# Tuning an antibody Fv against the helix-turn-helix domain of CueR

The surface this Fv covers is mostly helical. It runs from a charged stretch of lysine, arginine and aspartate, past a tyrosine and an asparagine, to a cluster of leucines, with a short strand and loop at its edge. The target is the MerR-type helix-turn-helix domain of CueR, a transcriptional regulator from Bacillus subtilis.

Target sequence: TYRISELAALAGVTKRTVDYYTNLGLLTPARSCSNYRYYDENALKRLIFIVDCKKQRLALSDIKDRLEN

Starting Fv: VH: QVQLVQSGAEVKKPGASVKVSCKASGYTFDDYLLHWVRQAPGQGLEWMGYINMLNGKPKYNEKFKGKATMTSDTSASTAYMELSSLRSDDTAVYYCARFPGTPDQSEDYWGQGTTVTVSS VL: DIVMTQSPSTLSASVGDRVTITCKASQSVDDYLAWYQQKPGKAPKLLISDASSLQSGVPSRFSGSGSGTEFTLTISSLQPDDFATYFCQQDESSTYTFGQGTKLEIK

All structures here are predicted, and each outcome comes from comparing computed interfaces, not from measurement. Numbering is sequential along each chain and follows no antibody scheme. Binder residues carry VH or VL, and residues without that prefix belong to CueR. Each variant is built on the running best, initially the starting Fv.

## 1. VH Y50H

This CDR-H2 variant is expected to bind about as well as the start. VH Tyr50 only grazes Asn23, and the smaller histidine finds no lasting partner, so there seems to be little to lose. A little new packing appears elsewhere, but the mutation is not kept.

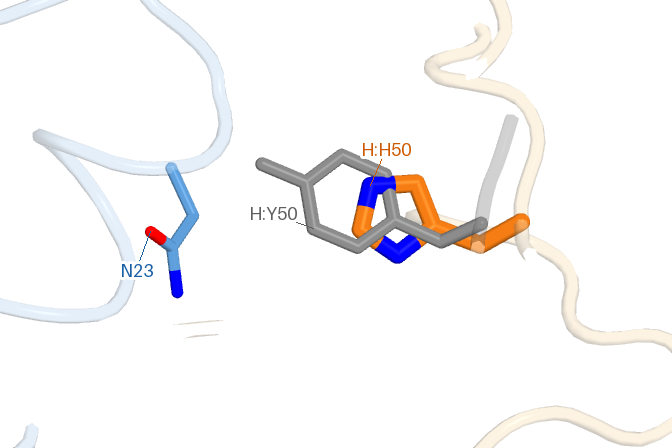
VH Y50H beside target Asn23, with the old side chain in gray, the new one in orange and target residues in blue. Only one of the repeated predictions is pictured each time, with dashes for its possible hydrogen bonds; the description keeps to bonds found in a majority of the models.

## 2. VH L54E

Glutamate at this CDR-H2 position is expected to give a far weaker binder. VH Leu54 nestles against Leu24, Leu26, Leu60, Ser61 and Lys64. Glutamate keeps only Lys64, with which it forms a salt bridge, while VH Asp31 and VH Asn52 lose their hydrogen bonds to the backbones of Leu60 and Leu24, respectively.

A carboxylate is costly to bury among leucines, and the salt bridge probably cannot repay the lost hydrophobic packing. The leucine stays.

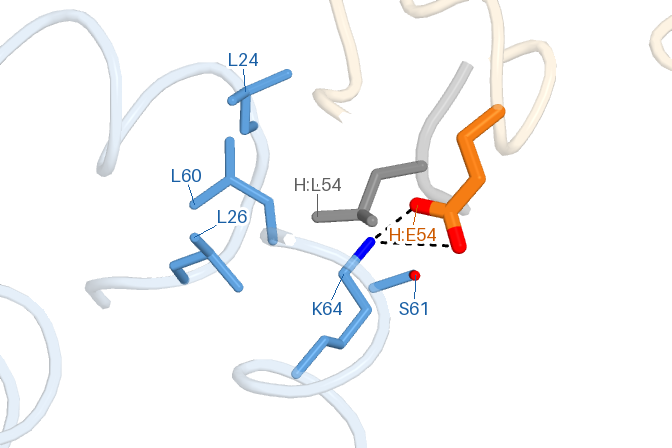
VH L54E with target Leu24, Leu26, Leu60, Ser61 and Lys64.

## 3. VH N52I

This variant, also in CDR-H2, is expected to be a weaker binder. VH Asn52 hydrogen-bonds to the backbone of Asn23 and Leu24 and rests against Leu24. Isoleucine preserves the packing, but its side chain cannot form hydrogen bonds. Exposed backbone near a helix end favors a polar partner, which likely explains the loss. Asparagine is retained.

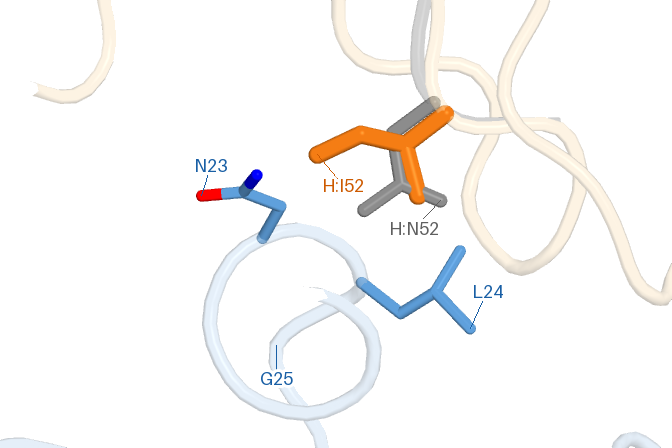
VH N52I with target Asn23, Leu24 and Gly25.

## 4. VL S94N

Predicted binding is essentially unchanged by this CDR-L3 mutation. VL Ser94 sits just within reach of Asn23 and Arg37, whereas the longer asparagine lies against Asn23 and hydrogen-bonds to it. A new hydrogen bond may merely replace one to water. The starting Fv remains the running best.

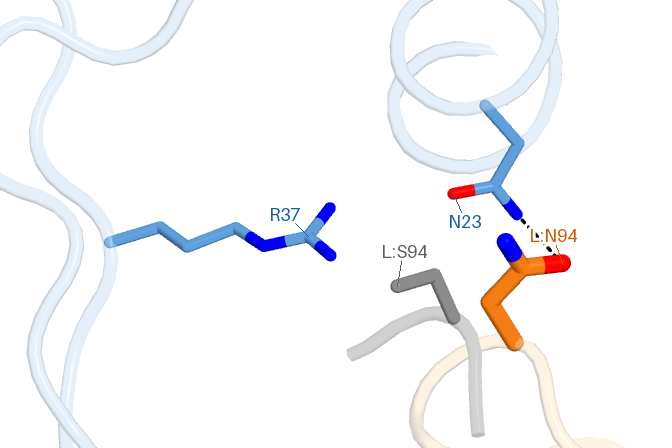
VL S94N with target Asn23 and Arg37.

## 5. VH G101I

A weaker binder is expected from this CDR-H3 mutation. VH Gly101 brushes Arg16 and Tyr20, and isoleucine packs against Tyr20. However, VH Asp31 loses its hold on Tyr20 and Leu60, while VH Phe29 picks up Lys54, Arg57 and Leu58. The added bulk appears to shift how CDR-H1 sits on the target, and the mutation is dropped.

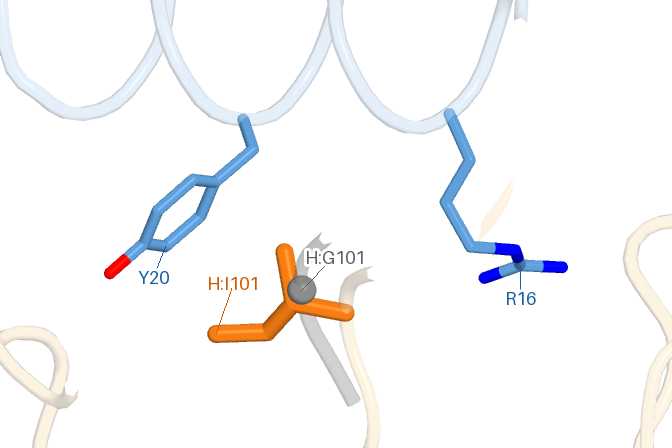
VH G101I with target Arg16 and Tyr20.

## 6. VH D31E and VL S94N

Together, these mutations are expected to make a stronger binder, which becomes the running best. In CDR-H1, VH Glu31 keeps the aspartate's main-chain hydrogen bond to Tyr20, its bond to the Leu60 backbone and its packing against Leu60, but gives up the bond to the Ser61 backbone. VL Asn94 again reaches Asn23.

The contacts do not clearly explain the gain. Since VL S94N alone makes no difference, the two mutations may depend on each other.

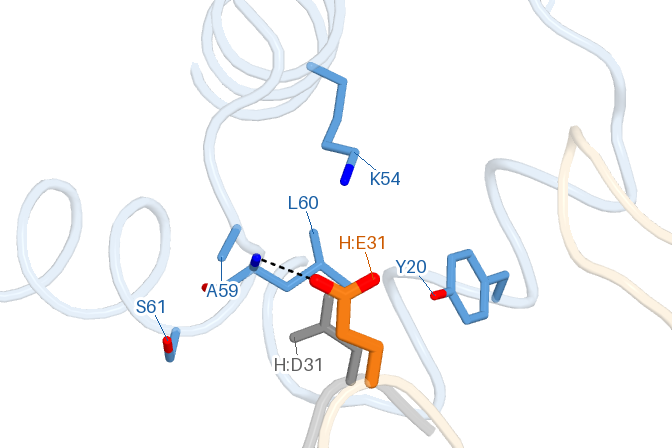
VH D31E with target Tyr20, Lys54, Ala59, Leu60 and Ser61.

## 7. VL D50Q

With glutamine at this CDR-L2 position, the Fv is expected to be a weaker binder. VL Asp50 forms a salt bridge with Arg16, which the neutral amide hardly contacts. New hydrogen bonds from VH to Ser61 and Tyr20 do not compensate, suggesting that the negative charge beside Arg16 matters. The aspartate stays.

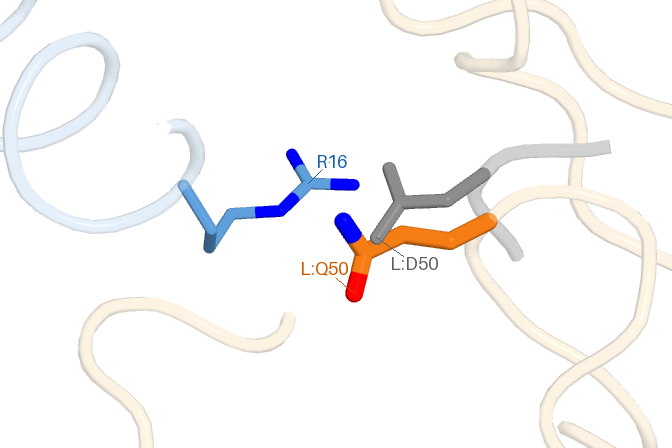
VL D50Q with target Arg16.

## 8. VH T102N and VL N94V

This pair is expected to yield a weaker binder and is not carried forward. In CDR-H3, VH Asn102 lies against Tyr20 as the threonine does and adds a hydrogen bond to it. VL Val94 contacts Arg37 in place of Asn23, and VL Tyr32 disengages from Asp19. Either mutation, or both, could be responsible.

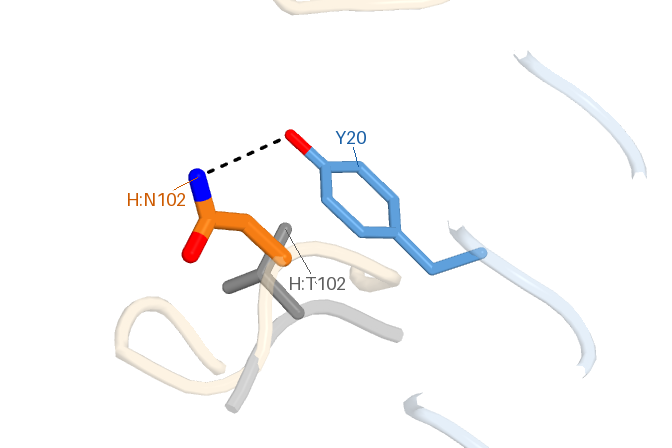
VH T102N with target Tyr20.

## 9. VH Y50H

On the current running best, this mutation is again expected to leave binding about the same. Histidine gives up the tyrosine's marginal contact with Asn23 and is not adopted. VL Tyr32 also lets go of Asp19 here, so losing that contact does not by itself account for a weaker prediction.

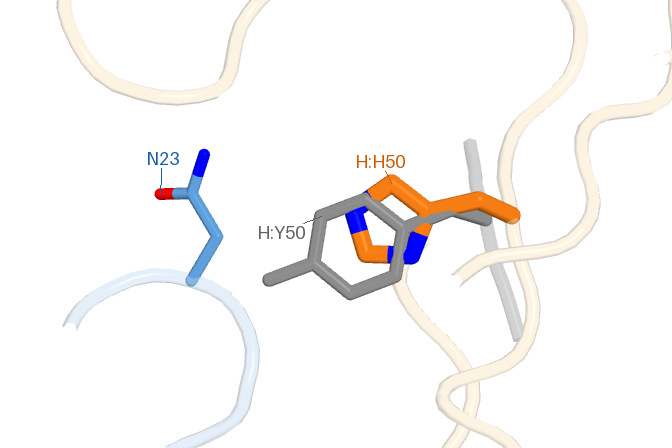
VH Y50H with target Asn23.

## 10. VL N94S

Restoring the original serine is expected to produce a weaker binder. Packing against Asn23 fades to a glancing touch, VL Asp30 loses a salt bridge to Lys15, and VL Tyr32 leaves Asp19. New contacts with Ser34 and Arg37 do not make up the difference.

This variant amounts to VH D31E alone, so VL Asn94 does contribute when VH Glu31 is present, perhaps by helping to seat VL. Both are kept.

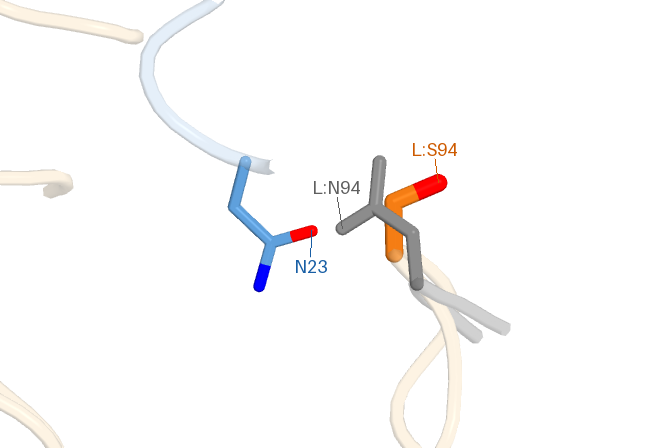
VL N94S with target Asn23.

## 11. VL S93W

Tryptophan at this CDR-L3 position is expected to give a comparable binder. VL Ser93 skims Arg37, while the large indole reaches Arg31 and Asn35. Meanwhile, VH Leu33 comes off Leu24 and VL Asn94 comes off Asn23. Gains at the edge may be cancelled by losses nearer the center, and the running best is unchanged.

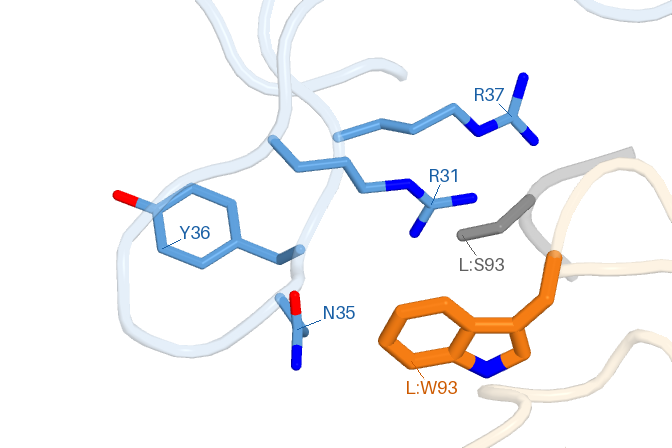
VL S93W with target Arg31, Asn35, Tyr36 and Arg37.

## 12. VL E92Y

This neighboring CDR-L3 variant is expected to be a stronger binder. VL Glu92 has no stable partner on CueR, whereas tyrosine settles against Asn35, and VH Pro103 gains a contact with Thr14. An aromatic ring offers a broad face to an amide, so it plausibly turns an idle position into useful packing, with no contacts lost elsewhere. VL E92Y joins the running best.

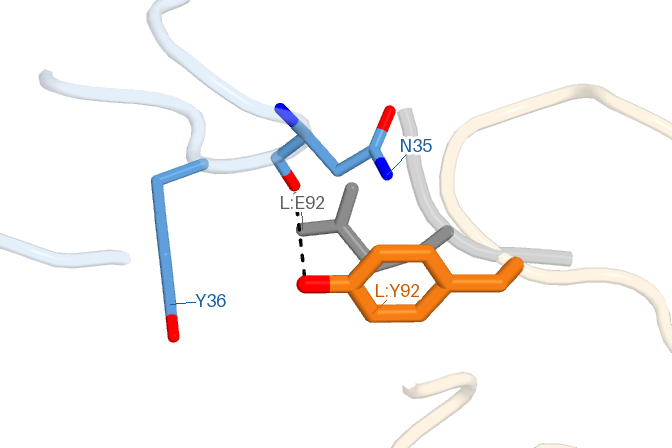
VL E92Y with target Asn35 and Tyr36.

## 13. VL S52T

No real change in binding is expected from this CDR-L2 mutation. Neither serine nor threonine steadily touches CueR, and the swap is conservative. Elsewhere, VL Ser93 gains a hydrogen bond to Arg37 and VH Thr102 loses Thr17. The mutation is left out.

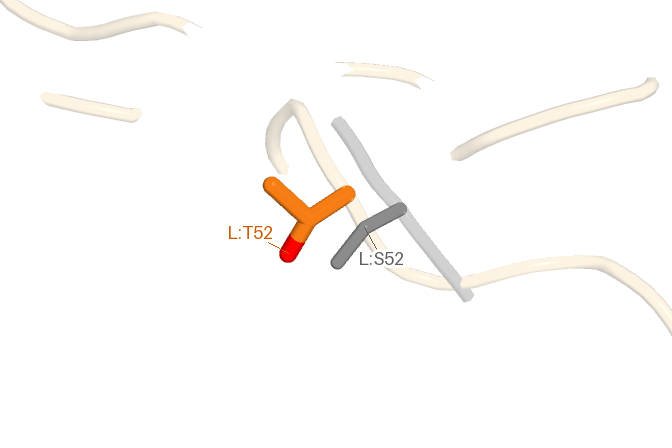
VL S52T, with no target residue near enough to be drawn.

## 14. VL Y32W

Enlarging this CDR-L1 aromatic is expected to make a weaker binder. VL Tyr32 lies against Arg16 and Asp19 and hydrogen-bonds to Asp19. Tryptophan extends the packing to Ile4 and Lys15 but lacks that bond, and VL Asn94 loses Asn23 as the CDR-H3 contacts rearrange.

Variant 9 tolerates losing the Asp19 bond, so the bulkier ring's effect on its neighbors may matter as well. Tyrosine stays.

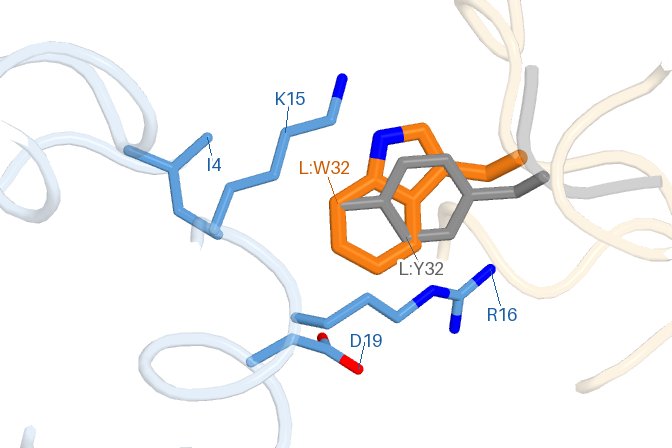
VL Y32W with target Ile4, Lys15, Arg16 and Asp19.

## 15. VH M53G

Removing this CDR-H2 side chain is expected to give a stronger binder, and the mutation is kept. Neither methionine nor glycine makes a lasting contact with CueR, and the only other change is that VH Thr102 leaves Thr17, so the contacts offer no explanation. Glycine might let the loop settle more comfortably between VH Asn52 and VH Leu54.

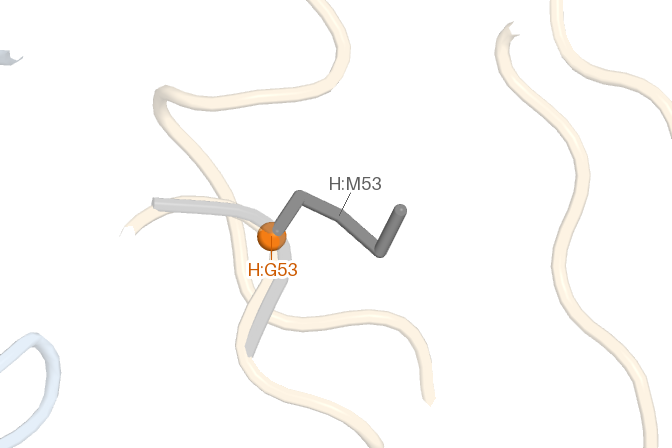
VH M53G, with no target residue near enough to be drawn.

## The resulting Fv

The best design overall is variant 15, carrying VH D31E, VH M53G, VL E92Y and VL S94N. It is expected to be a far stronger binder than the start, and its interface is predicted with confidence.

Final Fv: VH: QVQLVQSGAEVKKPGASVKVSCKASGYTFDEYLLHWVRQAPGQGLEWMGYINGLNGKPKYNEKFKGKATMTSDTSASTAYMELSSLRSDDTAVYYCARFPGTPDQSEDYWGQGTTVTVSS VL: DIVMTQSPSTLSASVGDRVTITCKASQSVDDYLAWYQQKPGKAPKLLISDASSLQSGVPSRFSGSGSGTEFTLTISSLQPDDFATYFCQQDYSNTYTFGQGTKLEIK

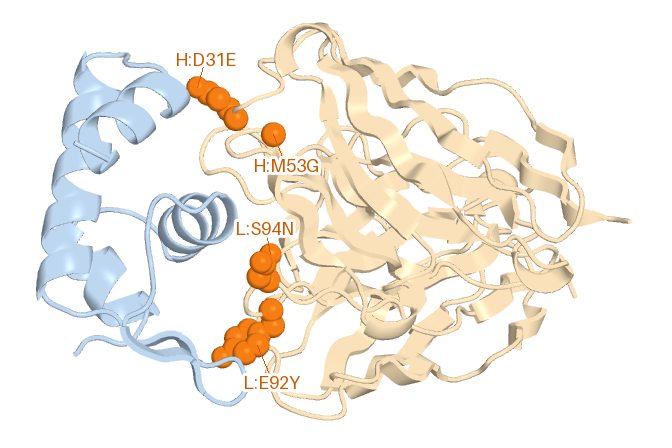
The whole final complex, with CueR in pale blue, the Fv in pale orange and the side chains that differ from the start as orange spheres.

## What CueR wants from a binder

At the leucine cluster, the predictions favor hydrophobic packing flanked by hydrogen bonds to the target backbone. VH Leu54 covers Leu24, Leu26 and Leu60, while VH Asn52 and VH Glu31 bond to the main chain at Leu24 and Leu60. Glycine is preferred over methionine at VH 53, probably for an indirect reason.

At the charged stretch, the modelled interface relies on acids: VL Asp50 and VL Asp91 pair with Arg16, and VL Asp30 and VL Asp31 with Lys15. Of these, only VL Asp50 is tested by mutation. Tyrosine suits VL 32 beside Asp19 and VL 92 beside Asn35, and asparagine at VL 94 is favored against Asn23 when VH Glu31 accompanies it.

The predictions argue against an acid at VH 54, a nonpolar replacement at VH 52, a neutral one at VL 50, and extra bulk at VH 101 or VL 32. They favor added packing where it leaves the existing interface in place.